The target was an acyltransferase from Leptospira.

Target sequence: MGRLYLYGADGEIRIGNDCSINTNVVVGGSGGLISIGNDVLIGPNVVLRTADHGTELGELMRKQRHKRGTIIIEDDVWIASNVVVTKDVKISVGSVIAAGAVVTRDTEPYSVNAGIPAKKIGMRRK

Starting minibinder sequence: MIKIYAGGYRFRVEIADDLRSVDITVFREGEDEPIDRVPFRPSESAETRGEVLSEVIQYVLEYVRQ

All structures and binding outcomes described here were predicted by computation, and none came from an experiment.

The first variant carried the binder edits Ile4→Trp, Ser54→Trp and Gln58→Ile, and was predicted to bind far worse than its parent, the starting design. In the parent, Ile4 on the first strand rested against the target's Ile13, while Ser54 and Gln58 on the helix hydrogen-bonded to the target backbone at Val25 and Ile21. The variant could not be placed reliably on the target. Two bulky indole rings and the loss of both polar side chains may each have contributed.

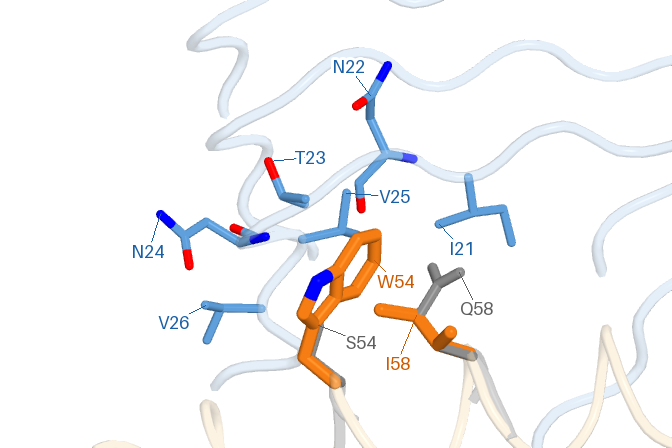
Ser54→Trp and Gln58→Ile laid onto the parent's pose beside target Ile21 through Val26, with old side chains in gray, new ones in orange and target residues in blue. Each close-up shows one of several predicted models, with close polar atoms joined by dashes; some don't hold up in repeat predictions, and the text doesn't count them.

With Met1→Lys and Gln58→Ile, computed binding went down. Met1 had only grazed the target's Ala9 to Gly11, and Lys1 formed a hydrogen bond to Asp10 through its own backbone. Ile58 lay against the target's Thr23 but could not reproduce the glutamine's bond to the Ile21 backbone, which was the likelier cost.

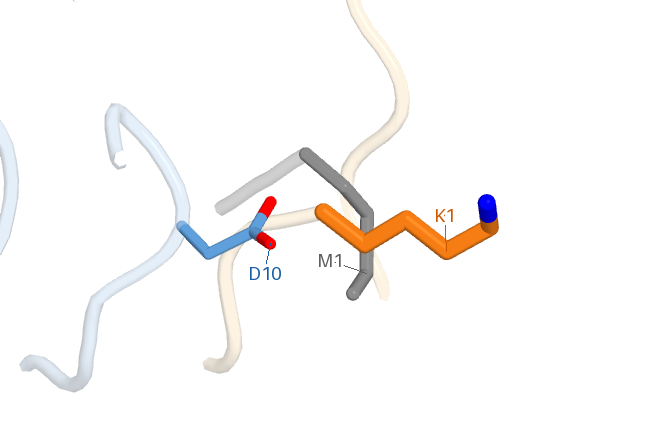
Met1→Lys near target Asp10.

Met1→Asn together with Ser54→Met also ranked worse. Asn1 gained a main-chain hydrogen bond with the target's Ala9. Met54 made nonpolar contact with the target's Ile21 and Val25, replacing the serine's bond to the Val25 backbone. As at position 58, trading a hydrogen bond for hydrophobic contact appeared not to pay.

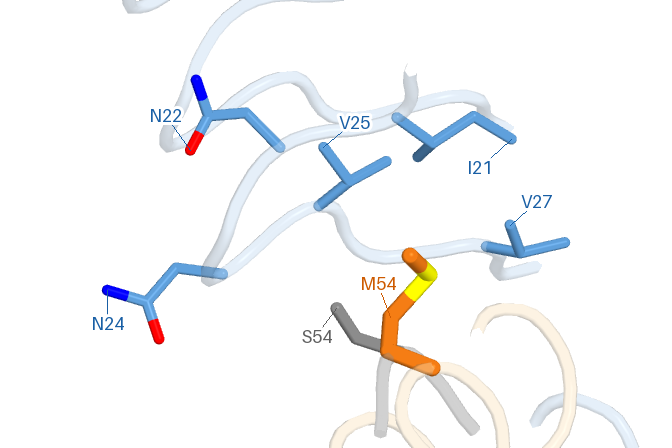
Ser54→Met among target Ile21, Asn22, Asn24, Val25 and Val27.

The calculation disfavored the combination of Ile2→Met, Ile4→Ala and Arg49→Leu, and gave it no dependable binding geometry. In the parent, Ile2 had hardly reached the target and Arg49 had made no lasting contact. Suspicion therefore fell on Ala4, whose methyl group was probably too small to cover the target's Ile13.

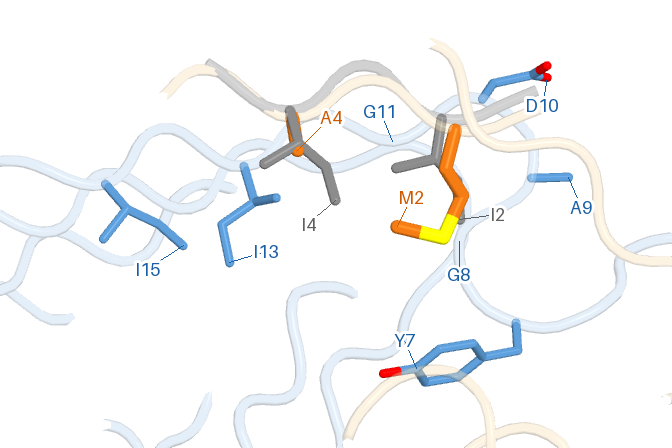
Ile2→Met and Ile4→Ala beside target Tyr7 through Gly11, Ile13 and Ile15.

Predicted binding was essentially unchanged by Met1→Glu, Ile2→Glu and Arg41→Pro, so the parent was kept. Glu1 bonded through its backbone to the target's Asp10, and Glu2 leaned on Gly11 and hydrogen-bonded to its backbone, where the old residues had only brushed the surface. Loop position 41 stayed out of the interface. The binder's N-terminus seemed tolerant of charge, though the added bonds brought no net gain.

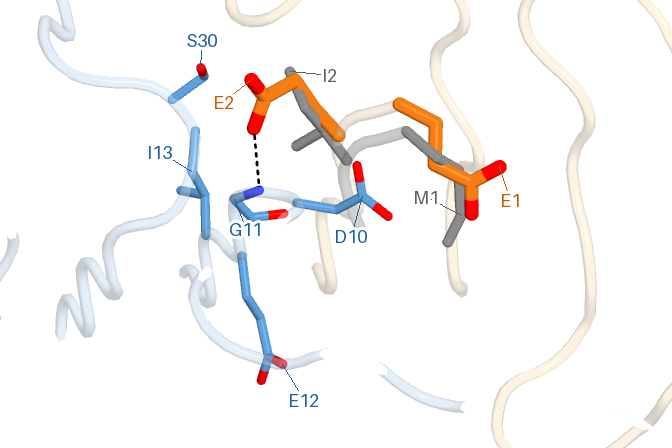
Ile2→Glu and Met1→Glu near target Asp10 through Ile13 and Ser30.

A variant bearing Tyr5→Arg, Ala6→His, Gly50→Arg and Gln58→Gly was predicted to bind worse. The binder's Tyr5 had lain against the target's Glu12 and Arg14 while its main chain paired with Ile13 and Ile15. Arg5 kept that pairing and formed a salt bridge with Glu12, but brought a positive charge close to Arg14. His6 bonded to the target backbone at Ile15 and Gly16, Arg50 remained marginal, and Gly58 lost the bond to Ile21.

The binder also shifted. Its Lys3 came to rest on the target's Glu12, but its Glu29 lost a salt bridge with the target's Arg14, and its Ser54 and Arg65 lost their bonds to the backbone of Val25 and Cys19. Those losses plausibly outweighed the new contacts.

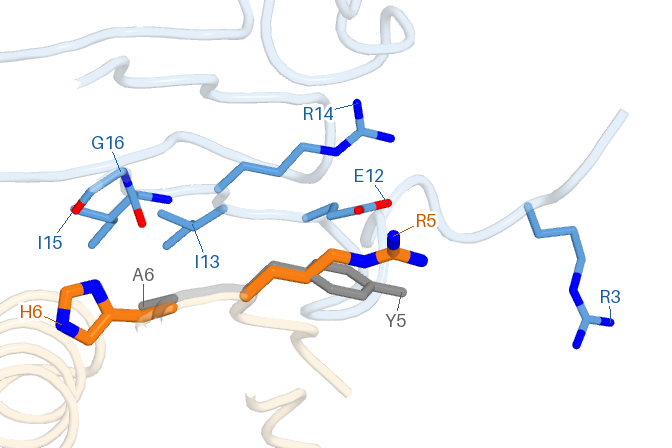
Tyr5→Arg and Ala6→His with target Arg3 and Glu12 through Gly16.

Glu29→Asp, Leu53→Gly and Leu61→Lys reduced predicted binding and left the binder's position uncertain. In the parent, the helix had presented Leu53 to the target's Ile13 and Val27, and Leu61 to Ile15 and Ile21. Glycine removed one hydrophobic side chain and tends to destabilize helices, while lysine put a charge in place of the other. The shorter Asp29 may also have struggled to reach the target's Arg14.

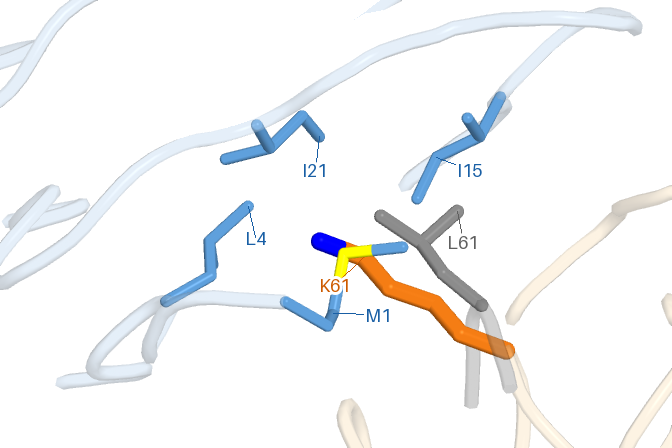
Leu61→Lys near target Met1, Leu4, Ile15 and Ile21.

Computed binding fell sharply with Tyr5→Leu, Glu29→Leu, Gln58→Asn and Leu61→Ala. No trustworthy complex emerged. The edits removed the ring beside the target's Arg14 and the acid that paired with it, and shortened both helix residues facing Ile21. With so much altered, no single edit could be blamed.

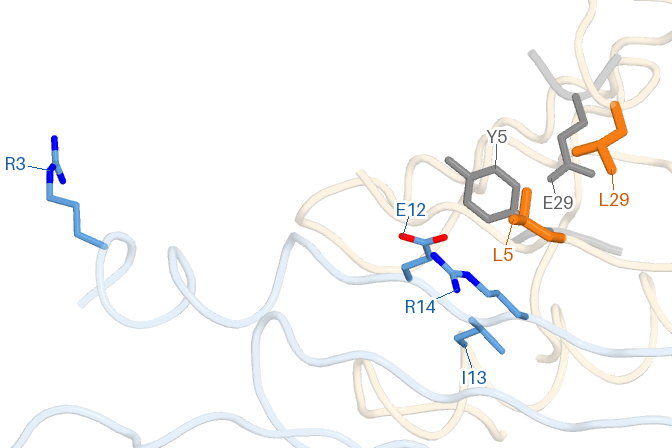
Tyr5→Leu and Glu29→Leu beside target Arg3, Glu12, Ile13 and Arg14.

The set Lys3→Glu, Glu29→Asn and Leu61→Arg ranked far worse, again without a settled position on the target. Lys3 had paired with the target's Gly11 and Ile13 through its main chain, which glutamate could also do, but an acid there might have been repelled by the target's Glu12. Asn29 could not form a salt bridge, and Arg61 brought a charge to the nonpolar Ile15 and Ile21 patch.

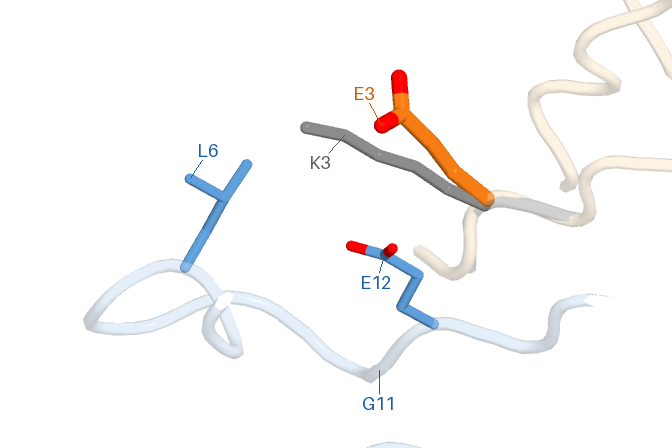
Lys3→Glu laid onto the parent's pose near target Leu6, Gly11 and Glu12.

Tyr5→Trp, Arg49→Lys and Ser54→Glu made a variant that was predicted to bind worse. Its contacts were too uncertain to read. Position 49 had been outside the interface, so likelier causes were the larger ring against the target's Glu12 and Arg14, or Glu54, which was longer than serine and ordinarily unable to donate a hydrogen bond to the Val25 backbone.

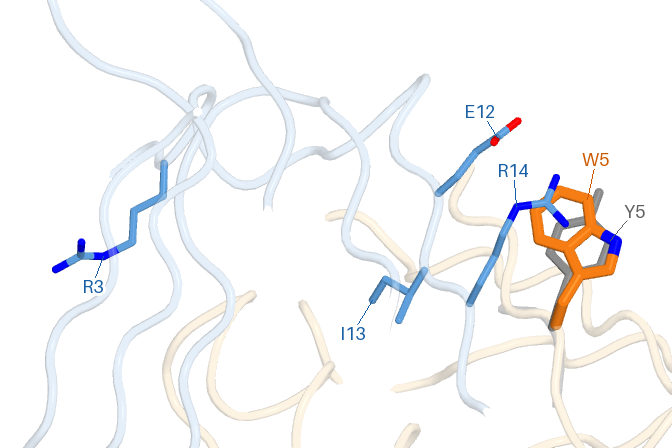
Tyr5→Trp against target Arg3, Glu12, Ile13 and Arg14.

The edits Ile2→Val, Lys3→Asn and Ile4→Leu ranked about level with the parent and were not kept. Val2 reached the target's Ile13, Asn3 preserved the main-chain pairing with Gly11 and Ile13, and Leu4 covered Ile13 as isoleucine had. Position 3 apparently did not require a positive charge, and position 4 accepted another branched hydrophobe of the same size.

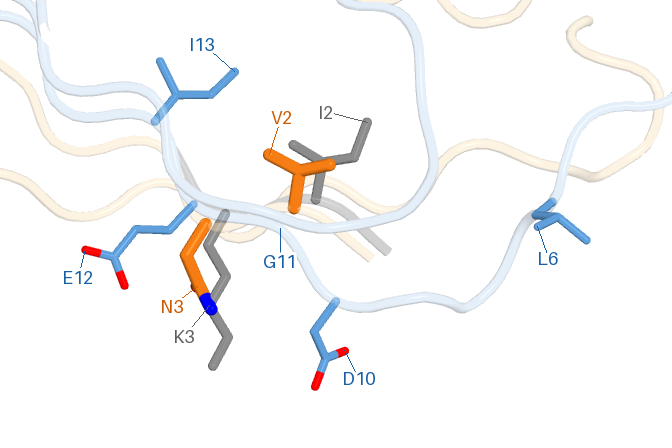
Lys3→Asn and Ile2→Val alongside target Leu6 and Asp10 through Ile13.

Predicted binding was greatly reduced by Ile4→Met, Tyr5→Ser, Ala6→Ser and Leu61→Phe, and the model found no convincing placement. Ser5 was probably too small to replace the ring lying on the target's Glu12 and Arg14. Met4 and Phe61 kept hydrophobic character but changed the shapes facing the target's isoleucines, and Ser6 added polarity near Ile15. Their effects could not be separated.

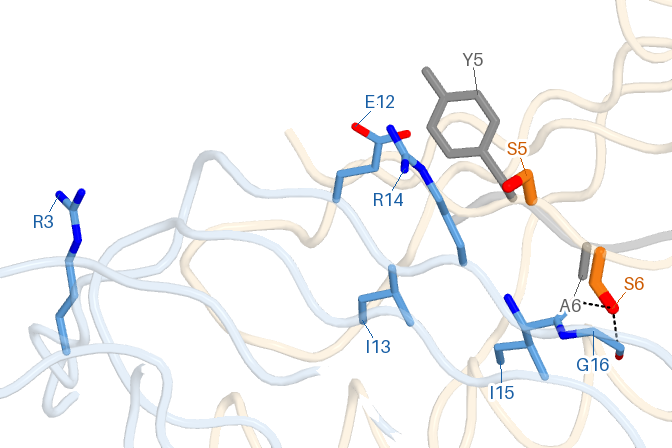
Tyr5→Ser and Ala6→Ser near target Arg3 and Glu12 through Gly16.

The calculation strongly disfavored Tyr5→Gln, Leu61→Val and Arg65→Phe. This complex, too, was poorly defined. Gln5 lacked the tyrosine's flat aromatic face, Val61 was shorter than leucine and less suited to a helix, and Phe65 could not make the arginine's hydrogen bond to the target's Cys19 backbone.

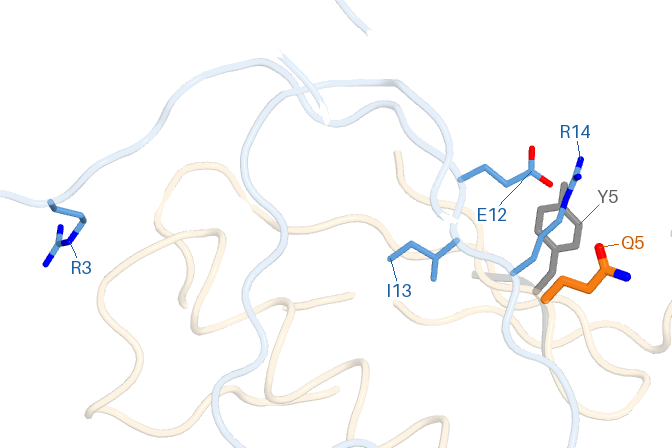
Tyr5→Gln with target Arg3, Glu12, Ile13 and Arg14.

Ala6→Met paired with Arg65→Phe was predicted to bind far worse, with no reliable structure to inspect. Ala6 had only just touched the target's Ile15, so the size of the drop was not obvious from the parent's contacts. Methionine may have crowded the end of the paired strands, or phenylalanine may have fitted poorly near the target's Cys19.

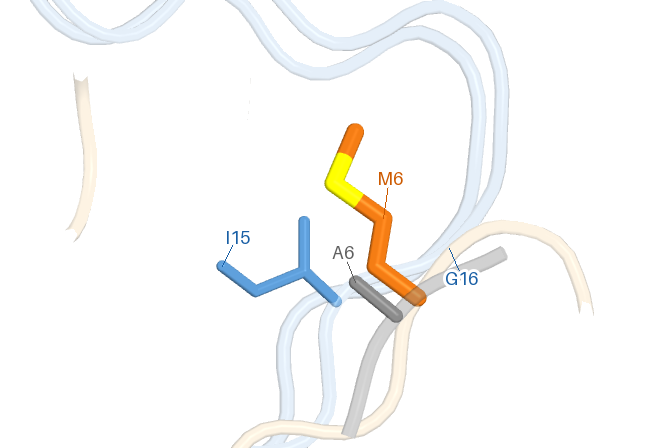
Ala6→Met beside target Ile15 and Gly16.

Computed binding went down for Ala6→Tyr with Gln58→Asn, and the binder's placement was again doubtful. Asn58 kept the amide but was one carbon shorter, perhaps too short to reach the target's Ile21 backbone. Tyr6 added bulk beside the target's Ile15, at a position where every replacement of alanine had accompanied a loss.

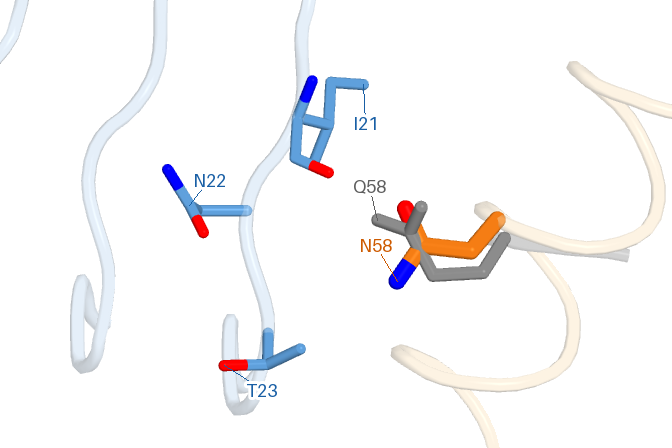
Gln58→Asn facing target Ile21, Asn22 and Thr23.

The variant with Lys3→Arg, Glu14→Val, Asp17→Glu and Leu61→Met was predicted to bind better and became the parent. Arg3 kept the main-chain pairing with the target's Gly11 and Ile13. Val14 on the binder's second strand made no steady contact, and Glu17 just reached the target's Leu4. Met61 retained leucine's contacts with the target's Ile15 and Ile21 and extended to Cys19, while the binder's Ile57 settled against Ile21.

A flexible, unbranched hydrophobe may have fitted this patch more closely, though no variant tested Met61 alone. The gain came even as the binder's Leu53 left the target's Ile13 and its Arg65 lost the bond to Cys19, suggesting that neither contact was essential.

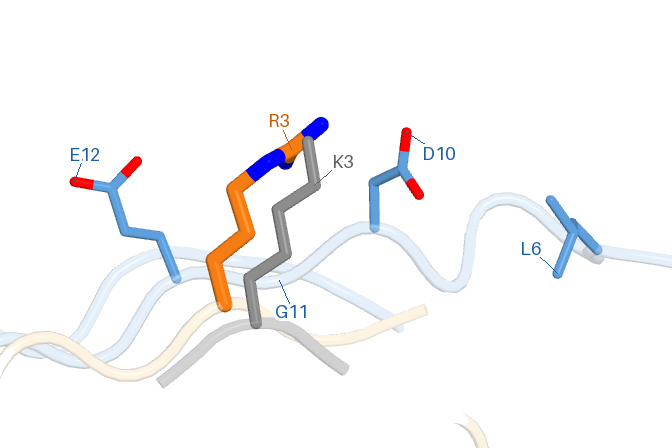
Lys3→Arg near target Leu6, Asp10, Gly11 and Glu12.

Ile2→Thr, Tyr5→Phe and Ser21→Glu, added to this parent, improved predicted binding and were carried forward. Thr2 rested on the target's Ile13, which Ile2 had only skimmed. Phe5 kept the tyrosine's contacts with the target's Glu12 and Arg14 and its main-chain pairing, so the hydroxyl appeared dispensable. Glu21, in a binder loop, had no stable partner. These modest contact changes did not clearly explain the gain.

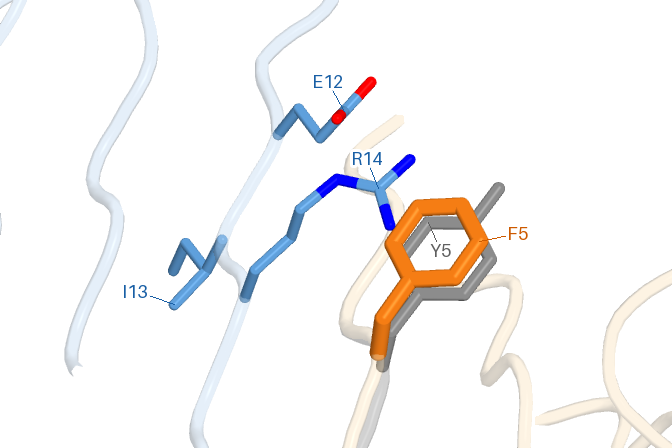
Tyr5→Phe against target Glu12, Ile13 and Arg14.

Met1→Glu with Glu51→Lys ranked better, and both edits passed into the parent. By this stage Met1 had been pairing with the target's Gly11 backbone. Glu1 paired with Gly8 and Asp10 instead, and Lys51 on the helix came lightly against the target's Asn24 and Val26. Elsewhere, the binder's Val14 met the target's Tyr5, and its Ala16 and Glu21 met the target's Arg3.

This widening of the interface onto the target's N-terminal segment may have driven the improvement. Glu1 had earlier appeared in a neutral variant, so any benefit from it probably depended on the surrounding sequence.

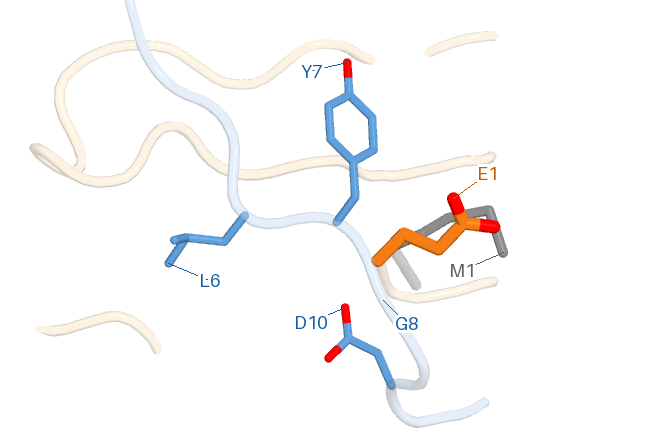
Met1→Glu beside target Leu6, Tyr7, Gly8 and Asp10.

The calculation favored Glu1→Met, Ile15→Leu and Tyr59→Phe, and these edits were kept. The restored Met1 gave up the bonds to the target's Asp10, but made main-chain hydrogen bonds with Leu6, Gly8, Ala9 and Gly11 and laid its side chain against Tyr7. The binder's Leu15 paired with the target's Leu6 backbone, where isoleucine had made only glancing contact. Phe59, like the tyrosine before it, stayed out of the interface. The gain plausibly came from holding the target's N-terminal segment with both the first and second strands of the binder.

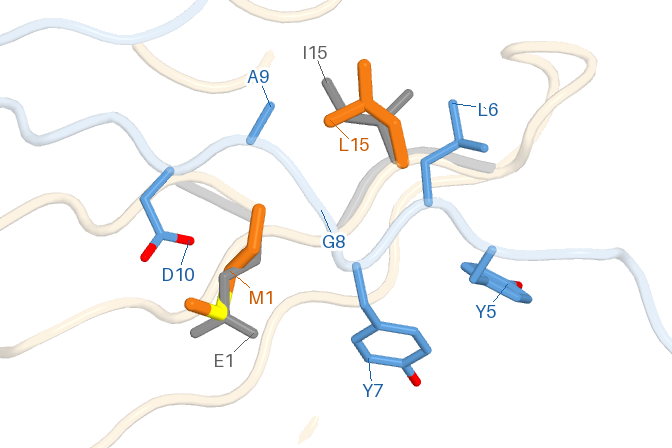
Glu1→Met and Ile15→Leu along target Tyr5 through Asp10.

This variant was the best overall. It was predicted to bind far better than the starting design, and its interface was modelled with confidence.

Final sequence: MTRIFAGGYRFRVVLAEDLREVDITVFREGEDEPIDRVPFRPSESAETRGKVLSEVIQFVMEYVRQ

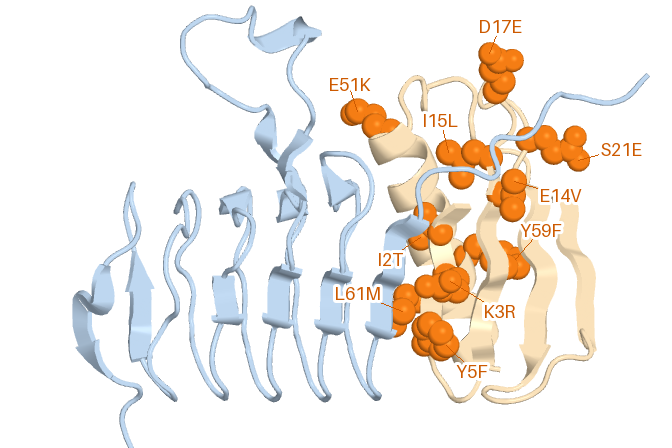
The whole final complex, with the target in pale blue, the binder in pale orange and side chains that differ from the start as orange spheres.

The predictions favored a binder whose first strand paired, through positions 3 and 5, with the target backbone at Gly11, Ile13 and Ile15. On that strand they favored isoleucine or leucine at position 4 against the target's Ile13, a phenyl ring at 5 over Glu12 and Arg14, and a small alanine at 6. In the final model, the binder's Thr2 also touched Ile13, its Arg3 formed a salt bridge with Glu12, and its Glu29 formed one with Arg14.

On the helix, the calculation preferred serine at 54 and glutamine at 58 to hydrogen-bond with the target backbone at Val25 and at Ile21 and Asn22. Beside them it favored nonpolar side chains, with Ile57 on the target's Ile21 and Met61 across Ile15, Cys19 and Ile21.

The best-ranked design also held the target's N-terminal segment. The binder's Met1, Val14 and Ala16 gave nonpolar contact to the target's Tyr5 and Tyr7, and its Leu15 and Glu17 paired with the backbone of Leu6 and Leu4. Its acidic Asp18 and Glu21 formed salt bridges with the target's Arg3, and Glu21 and Asp23 also met the target's Tyr5.

The predictions argued against replacing the binder's Ala6, Glu29, Ser54 or Gln58, against tryptophan or a nonaromatic residue at 5, against a marked change of size at 4, and against charged, short or aromatic side chains at 61. Phenylalanine at 65 also appeared only in much poorer variants. Because every variant combined edits, these preferences were inferred from patterns across variants rather than established one residue at a time.